User: Which surface does this antibody Fv cover on its target, a carph-isopro domain-containing protein from Phenylobacterium?

Target: MTTVRQIISRCGGNRVVAEWLGLDRSAVQRWGIGNRVPAKHWAALIQEAGKRGVVVTVDELLPPGVPLKPAKPSSPSKQEAA

Starting Fv: VH: EVQLVESGGGLIQPGGSLRLSCAASGLTSSNYSMSWVRQAPGKGLEWVSVITADGPTDYADSVKGRFTISRDNSKNTLYLQMNSLRAEDTAVYYCAREHNTWYSWGQGTLVTVSS VL: DIQMTQSPSSLSASVGDRVTITCQASQDVDNDLNWYQQKPGKAPKLLIYDSTNLKTGVPSRFSGSGSGTDFTFTISSLQPEDIATYYCQQAFVFPYTFGQGTRLEIK

The two are predicted to dock like this:
């Protein structure tokens, strides 16, 4: 799984991401420490990265331990713990 | 002016435990990440652990599972619980506050792990 | 993690000499590179932030340059009080990592 620090690095570091989104550098740093980008920032991050040829996907932004997608079952899946 | 004062260091046998404290004064906000950074005698600086104001933590691989960082914002105090100490943990331990892109440092406290 | 490599590991120089220390990052860190001075028995002290910016109160004989992967720290005229170990540190992405240090001594 790609870490948030890897995503930030790919985008150009804490300063660059902060500038893209109008945030302080320390906020982006805290995302890397916590390995989580707040969902309210996902669309803007993906869009700003895309303008610069950097691909960031929703699957990469999902919190750790949250299943991306259950294995394709032979029958309908009911509830699967995250 | 912000001041950081570490305490709790000392001489301990391998396998022992110590808890380090870092008292912060002059802080106007708890919105900063706090770290422990250590320096073995005659060696360089090695980041050990971090805690954010909102709780998330991380650890260097060399201390994961043995060290626990915590903070008490009501007391402006940072802690490092060190268990299963090894000789290679011998170092001066600095408390450091992240502000912008750099660290502000305390004076350090010496931990010596010797058989 | 981003590795930071300093050169040289140690050096001796005379008062008045120009001293140059380099720092190389294992990847592009833009200009997010800081320099600290650590005198014997003391905590590190920030001298230069974001590669080139002198912190308020730091003497003008200290300077920094570079961007990307290669950075230089310079003391234009070495003074006796500059005996210290110097560290670079990247602030591009956490964890912020340090070079191994350069010990500077006076001949």
């Amino acid at each position: 799984m790609t870490t948030v620090r890897q995503i930030i690095s790919r985008c150009g570091g804490n300063r660059v991401v902060a500038e893209w989104l109008g945030l302080d550098r320390s906020a982006v740093q805290r995302w890397g420490i916590g390995n989580r980008v707040p969902a309210k920032h996902w669309a803007a991050l993906i869009q700003e990265a895309g303008k610069r040829g950097v691909v960031v996907t929703v699957d990469e932004l999902l919190p750790p331990g949250v299943p991306l997608k259950p294995a394709k079952p032979s029958s309908p899946s009911k509830q699967e713990a995250a | 002016e912000v001041q950081l004062v570490e305490s709790g260091g000392g001489l301990i046998q391998p396998g022992g435990s110590l808890r380090l404290s870092c008292a912060a004064s002059g802080l106007t906000s708890s919105n900063y990440s706090m770290s422990w950074v250590r320096q073995a005698p005659g060696k360089g600086l090695e980041w050990v652990s971090v805690i954010t104001a909102d709780g998330p933590t991380d650890y260097a691989d060399s201390v994961k599972g043995r060290f626990t960082i915590s903070r008490d914002n009501s007391k402006n105090t940072l802690y490092l619980q060190m268990n299963s100490l090894r000789a290679e943990d011998t170092a001066v331990y600095y408390c450091a506050r992240e502000h912008n892109t750099w660290y502000s440092w305390g004076q350090g406290t010496l931990v010596t792990v010797s058989s | 993690d981003i590795q930071m490599t300093q050169s040289p590991s140690s050096l001796s120089a005379s008062v008045g000499d120009r001293v140059t220390i380099t720092c190389q990052a294992s990847q592009d860190v833009d200009n997010d590179l800081n320099w600290y001075q650590q005198k014997p028995g003391k905590a590190p002290k920030l001298l230069i932030y974001d590669s080139t910016n002198l912190k308020t109160g730091v003497p003008s004989r200290f300077s920094g340059s570079g961007s990307g992967t290669d950075f230089t720290f310079t003391i234009s005229s070495l003074q006796p009080e500059d005996i210290a170990t110097y560290y670079c540190q990247q602030a591009f992405v956490f964890p912020y990592t340090f070079g191994q240090g350069t010990r500077l001594e006076i001949k």

Advisor: It covers an arginine-rich, mostly helical patch running from R5 to G34, including a short loop at G12 and G13. Numbering is sequential along each chain, not an antibody scheme. All structures and effects here are computed, not measured.

User: Light-chain A91 in CDR-L3 only grazes target N14. What does A91G do?

Advisor: It is predicted to weaken binding, and no reliable pose emerges. Glycine may loosen the loop.

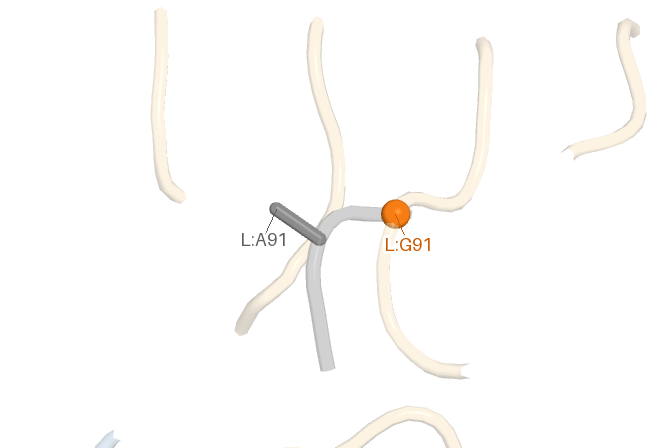
Light-chain A91G on the baseline pose, with old side chains gray, new ones orange and target residues blue, though none is close enough to appear here. The close-ups each come from a single predicted structure, whose polar contacts are dashed; only those that persist from model to model count as bonds in the text.

User: What about heavy-chain S33A with light-chain D50S+F94Y? S33 brushes target Q29, R30 and I33, D50 forms a salt bridge with R25, and F94 rests against Q29 and I33.

Advisor: Predicted affinity decreases sharply, and the pose is uncertain. Losing the charge opposite R25 could matter, but the three effects cannot be separated.

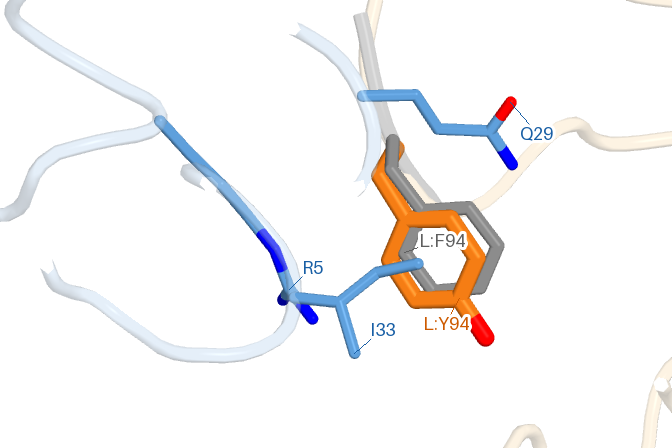
Light-chain F94Y with target R5, Q29 and I33.

User: And heavy-chain T52L+H99Y with light-chain N31G? T52 in CDR-H2 lies against target R30 and I33, H99 has no stable contact, and N31 skims R15.

Advisor: This variant is predicted to bind far worse. Without a dependable pose, no single substitution can be blamed.

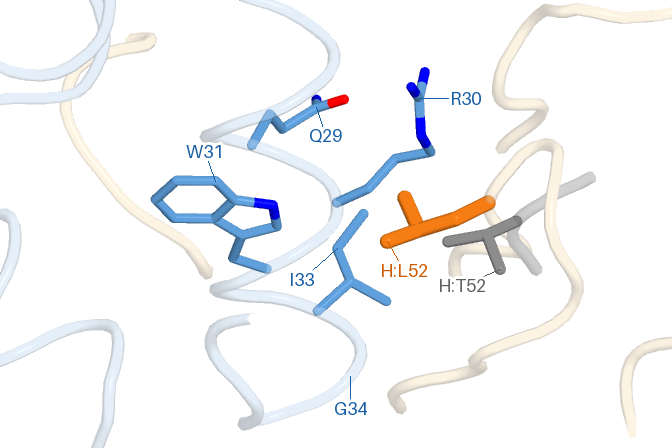
Heavy-chain T52L on the baseline pose, near target Q29, R30, W31, I33 and G34.

User: How does heavy-chain T52Y fare, at that same contact with target R30 and I33?

Advisor: Predicted affinity is essentially unchanged, so the baseline stays. Tyrosine meets target S26 and R30, and the pose shifts. New contacts, including a hydrogen bond from heavy-chain S33 to target D24, may offset packing lost by light-chain V93 and F94.

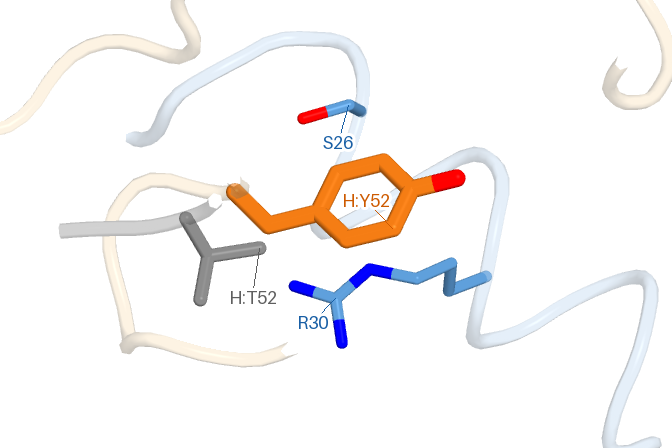
Heavy-chain T52Y by target S26 and R30, with the baseline laid onto the new pose.

User: Light-chain Y96 in CDR-L3 hydrogen-bonds to target N14 and Q29 and leans on Q29. What happens with Y96L?

Advisor: It is strongly disfavored by the calculation and yields no trustworthy pose. Leucine cannot make those hydrogen bonds, which this baseline may need.

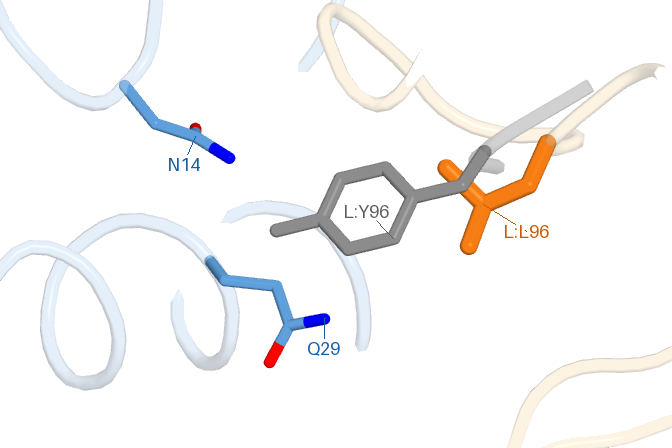
Light-chain Y96L on the baseline pose, beside target N14 and Q29.

User: Heavy-chain V50 in CDR-H2 sits against target I33. What about V50S?

Advisor: It is predicted to diminish binding, with the pose left unresolved. Small, polar serine is probably a poor partner for isoleucine.

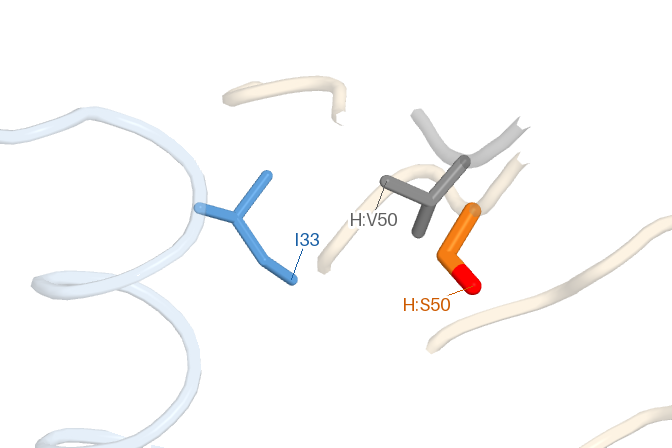
Heavy-chain V50S on the baseline pose, beside target I33.

User: Consider heavy-chain T52I with light-chain V29I+N53K. T52 touches target R30 and I33, while the other two make no lasting contact.

Advisor: The variant is predicted to strengthen binding and becomes the baseline. I52 keeps both contacts, and the light-chain pair remains off the target. Isoleucine is branched like threonine but more hydrophobic, which may suit I33, though its contribution is not isolated.

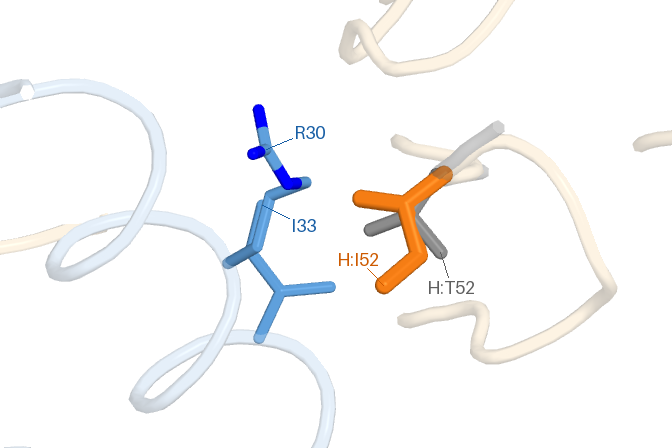
Heavy-chain T52I with target R30 and I33.

User: Neighboring heavy-chain A53 has no consistent target contact. What does A53V do?

Advisor: Predicted affinity decreases steeply, and no reliable pose is found. The contacts do not explain why.

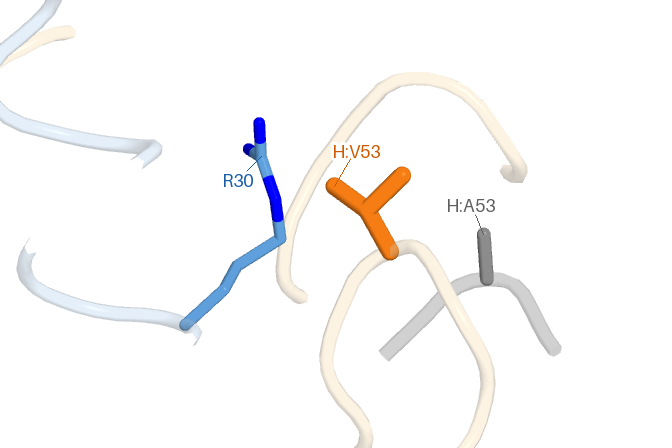
Heavy-chain A53V on the baseline pose, near target R30.

User: And heavy-chain S29F with light-chain N31G? S29 in CDR-H1 makes no stable contact, while N31 in CDR-L1 now hydrogen-bonds to target R15.

Advisor: The pair is predicted to boost binding and is carried forward. Neither new residue holds a target contact, so the gain may be indirect, perhaps through loop shape. N31G also appeared in a disfavored variant, and its own effect is unknown.

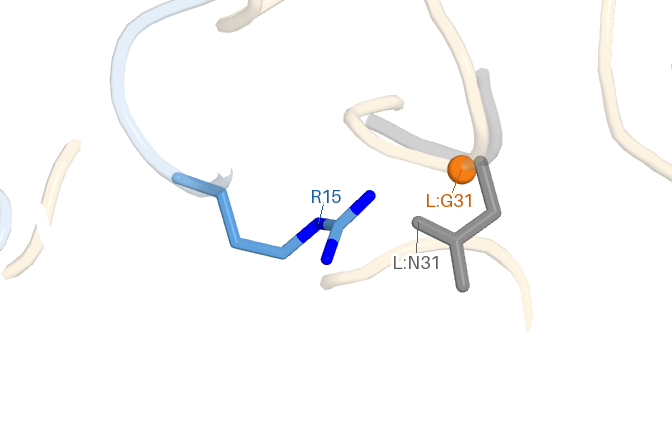
Light-chain N31G beside target R15.

User: Light-chain K55 in CDR-L2 does not engage the target. How does K55Y compare?

Advisor: It is predicted to bind worse. Tyrosine makes no lasting contact either, leaving the cause unclear.

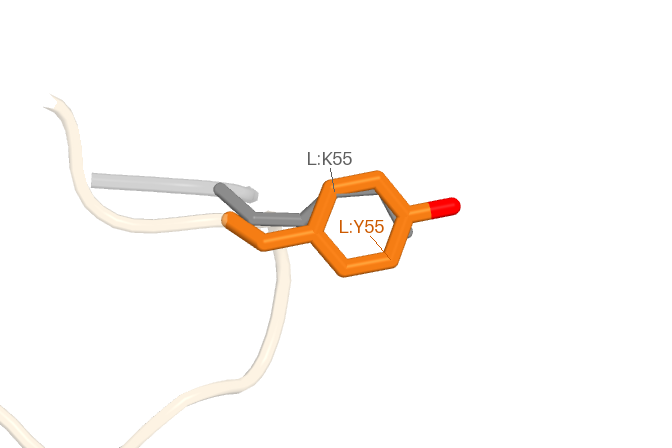
Light-chain K55Y, with no target residue near enough to draw.

User: Light-chain F94 now rests on target R5 and I33. What about F94G?

Advisor: Predicted affinity increases, and this becomes the baseline. The G94 backbone hydrogen-bonds to target R5 and Q29. Removing the ring probably lets the loop approach these polar side chains.

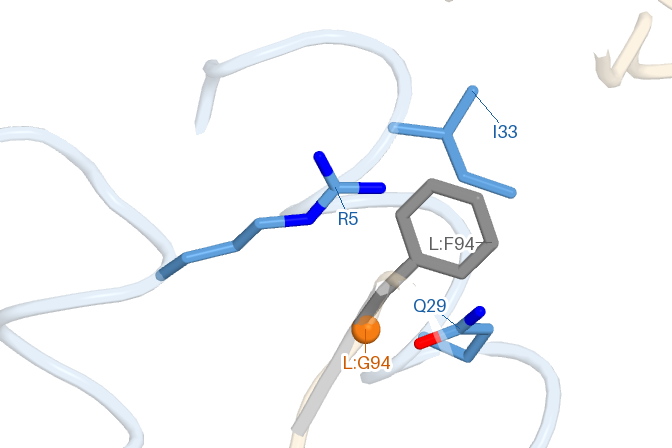
Light-chain F94G with target R5, Q29 and I33.

User: Heavy-chain E98 in CDR-H3 lies against target Q29. What does E98Q do?

Advisor: It is predicted to weaken binding greatly. Q98 hydrogen-bonds to Q29, but light-chain G94 loses its bond to that residue, and light-chain P95 loses contact with target R5. The amide may compete for Q29, and it removes a negative charge facing a basic surface.

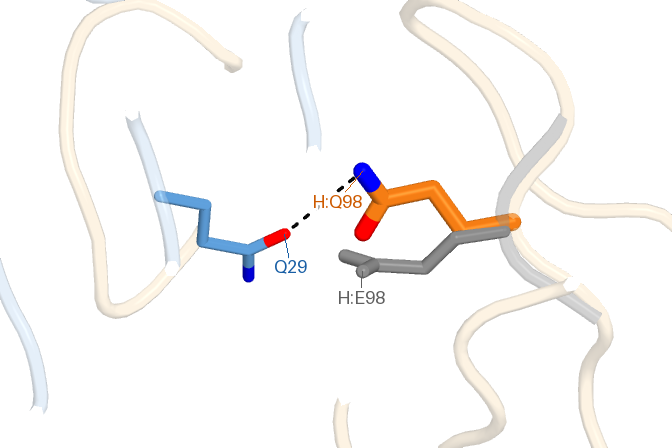
Heavy-chain E98Q by target Q29, with the baseline laid onto the new pose.

User: Heavy-chain T57 lightly brushes target I33. And T57V?

Advisor: The calculation shows no real difference, so threonine stays. Valine is similar in shape and just as marginal to I33.

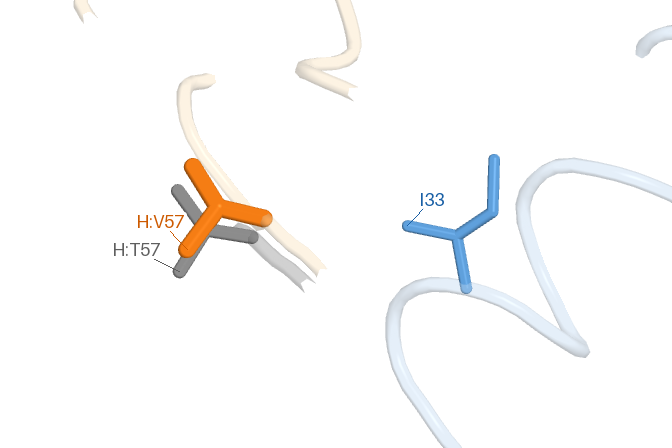
Heavy-chain T57V near target I33.

User: What about heavy-chain I52F with light-chain Y96L? I52 contacts target R30 and I33, while Y96 hydrogen-bonds to N14 and leans on Q29.

Advisor: The combination is predicted to bind much worse. L96 keeps only the Q29 contact, and F52 trades I33 for S26, as tyrosine did. Heavy-chain D54 gains a salt bridge to target R30, but heavy-chain V50 leaves I33 and T101 leaves R25. The ring may displace the heavy chain, although both substitutions could contribute.

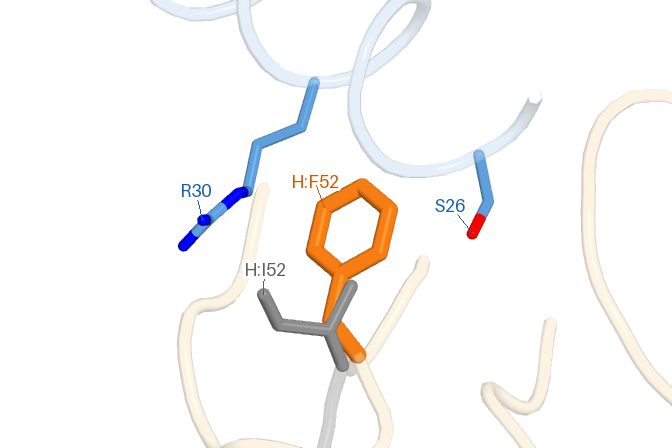
Heavy-chain I52F by target S26 and R30, with the baseline laid onto the new pose.

User: And light-chain D32E+P95Y? D32 in CDR-L1 presses against target R15 and forms a salt bridge with it, while P95 rests on R5.

Advisor: This is heavily disfavored by the calculation. E32 still touches R15 and bonds to its backbone, but its salt bridge moves to R25. Y95 only grazes Q29 and I33. Despite gains elsewhere, light-chain G94 and Y96 lose their hydrogen bonds to target R5 and N14, suggesting that the pair disturbs CDR-L3.

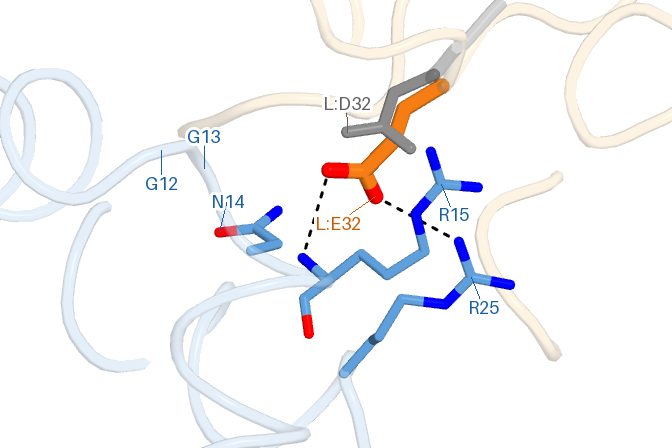
Light-chain D32E with target G12, G13, N14, R15 and R25.

User: What does light-chain Y96L alone do on this baseline, where Y96 bonds to target N14 and touches Q29?

Advisor: Here it is predicted to strengthen binding, and it is kept. L96 stays against Q29, heavy-chain E98 and the N100 backbone gain hydrogen bonds to target S26, and heavy-chain P56 meets G34. With G94 now bonding to Q29, tyrosine may be dispensable, and a smaller residue may let the heavy chain settle. This also implicates I52F in the paired variant's predicted loss.

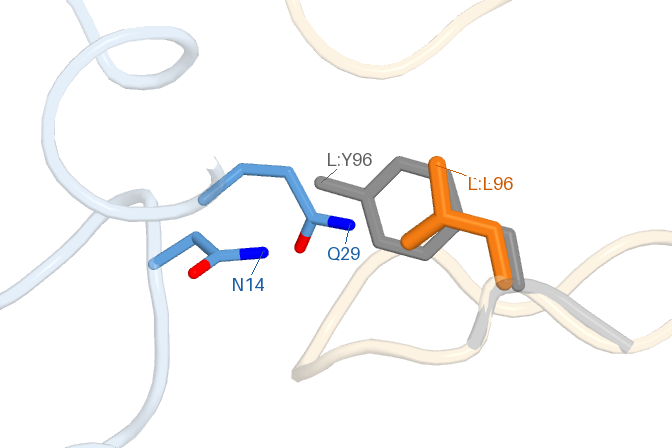
Light-chain Y96L by target N14 and Q29, with the baseline laid onto the new pose.

User: Which design comes out best overall?

Advisor: The one carrying heavy-chain S29F+T52I and light-chain V29I+N31G+N53K+F94G+Y96L. It is predicted to bind far better than the start, with a confidently modelled interface.

Final Fv: VH: EVQLVESGGGLIQPGGSLRLSCAASGLTFSNYSMSWVRQAPGKGLEWVSVIIADGPTDYADSVKGRFTISRDNSKNTLYLQMNSLRAEDTAVYYCAREHNTWYSWGQGTLVTVSS VL: DIQMTQSPSSLSASVGDRVTITCQASQDIDGDLNWYQQKPGKAPKLLIYDSTKLKTGVPSRFSGSGSGTDFTFTISSLQPEDIATYYCQQAFVGPLTFGQGTRLEIK

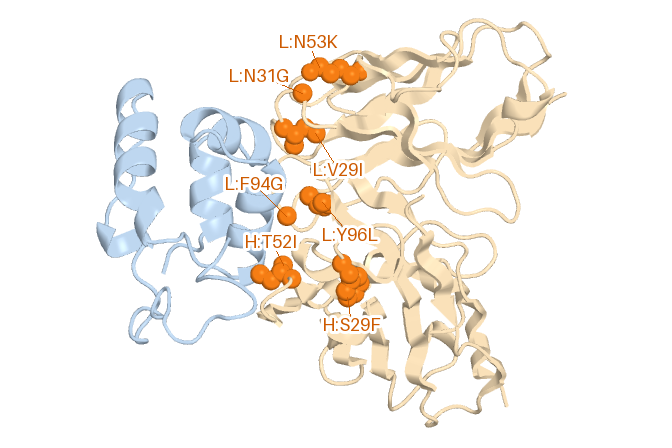
The final complex, with the target pale blue, the binder pale orange and side chains that differ from the start as orange spheres.

User: So what does this target want from a binder?

Advisor: The predictions favor acidic side chains facing its arginines: light-chain D30 and D32 at R15, light-chain D50 at R25, and heavy-chain D58 at R5. Heavy-chain E98, which bonds to target S26, is preferred over glutamine, and neighboring N100 and T101 cover target R25. Target I33 suits branched hydrophobic residues, heavy-chain V50 and I52.

On the light chain, the favored CDR-L3 lays F92 over target S9, G12 and G13, and V93 and P95 against R5. Backbone bonds run from A91 and F92 to target N14, and from G94 to R5 and Q29. Leucine at 96 is favored only on the later baseline, so context matters.

The predictions argue against serine at heavy-chain 50, valine at 53 and rings at 52, which leave target I33 without any computed gain. They also disfavor light-chain A91G, K55Y and the D32E+P95Y pair.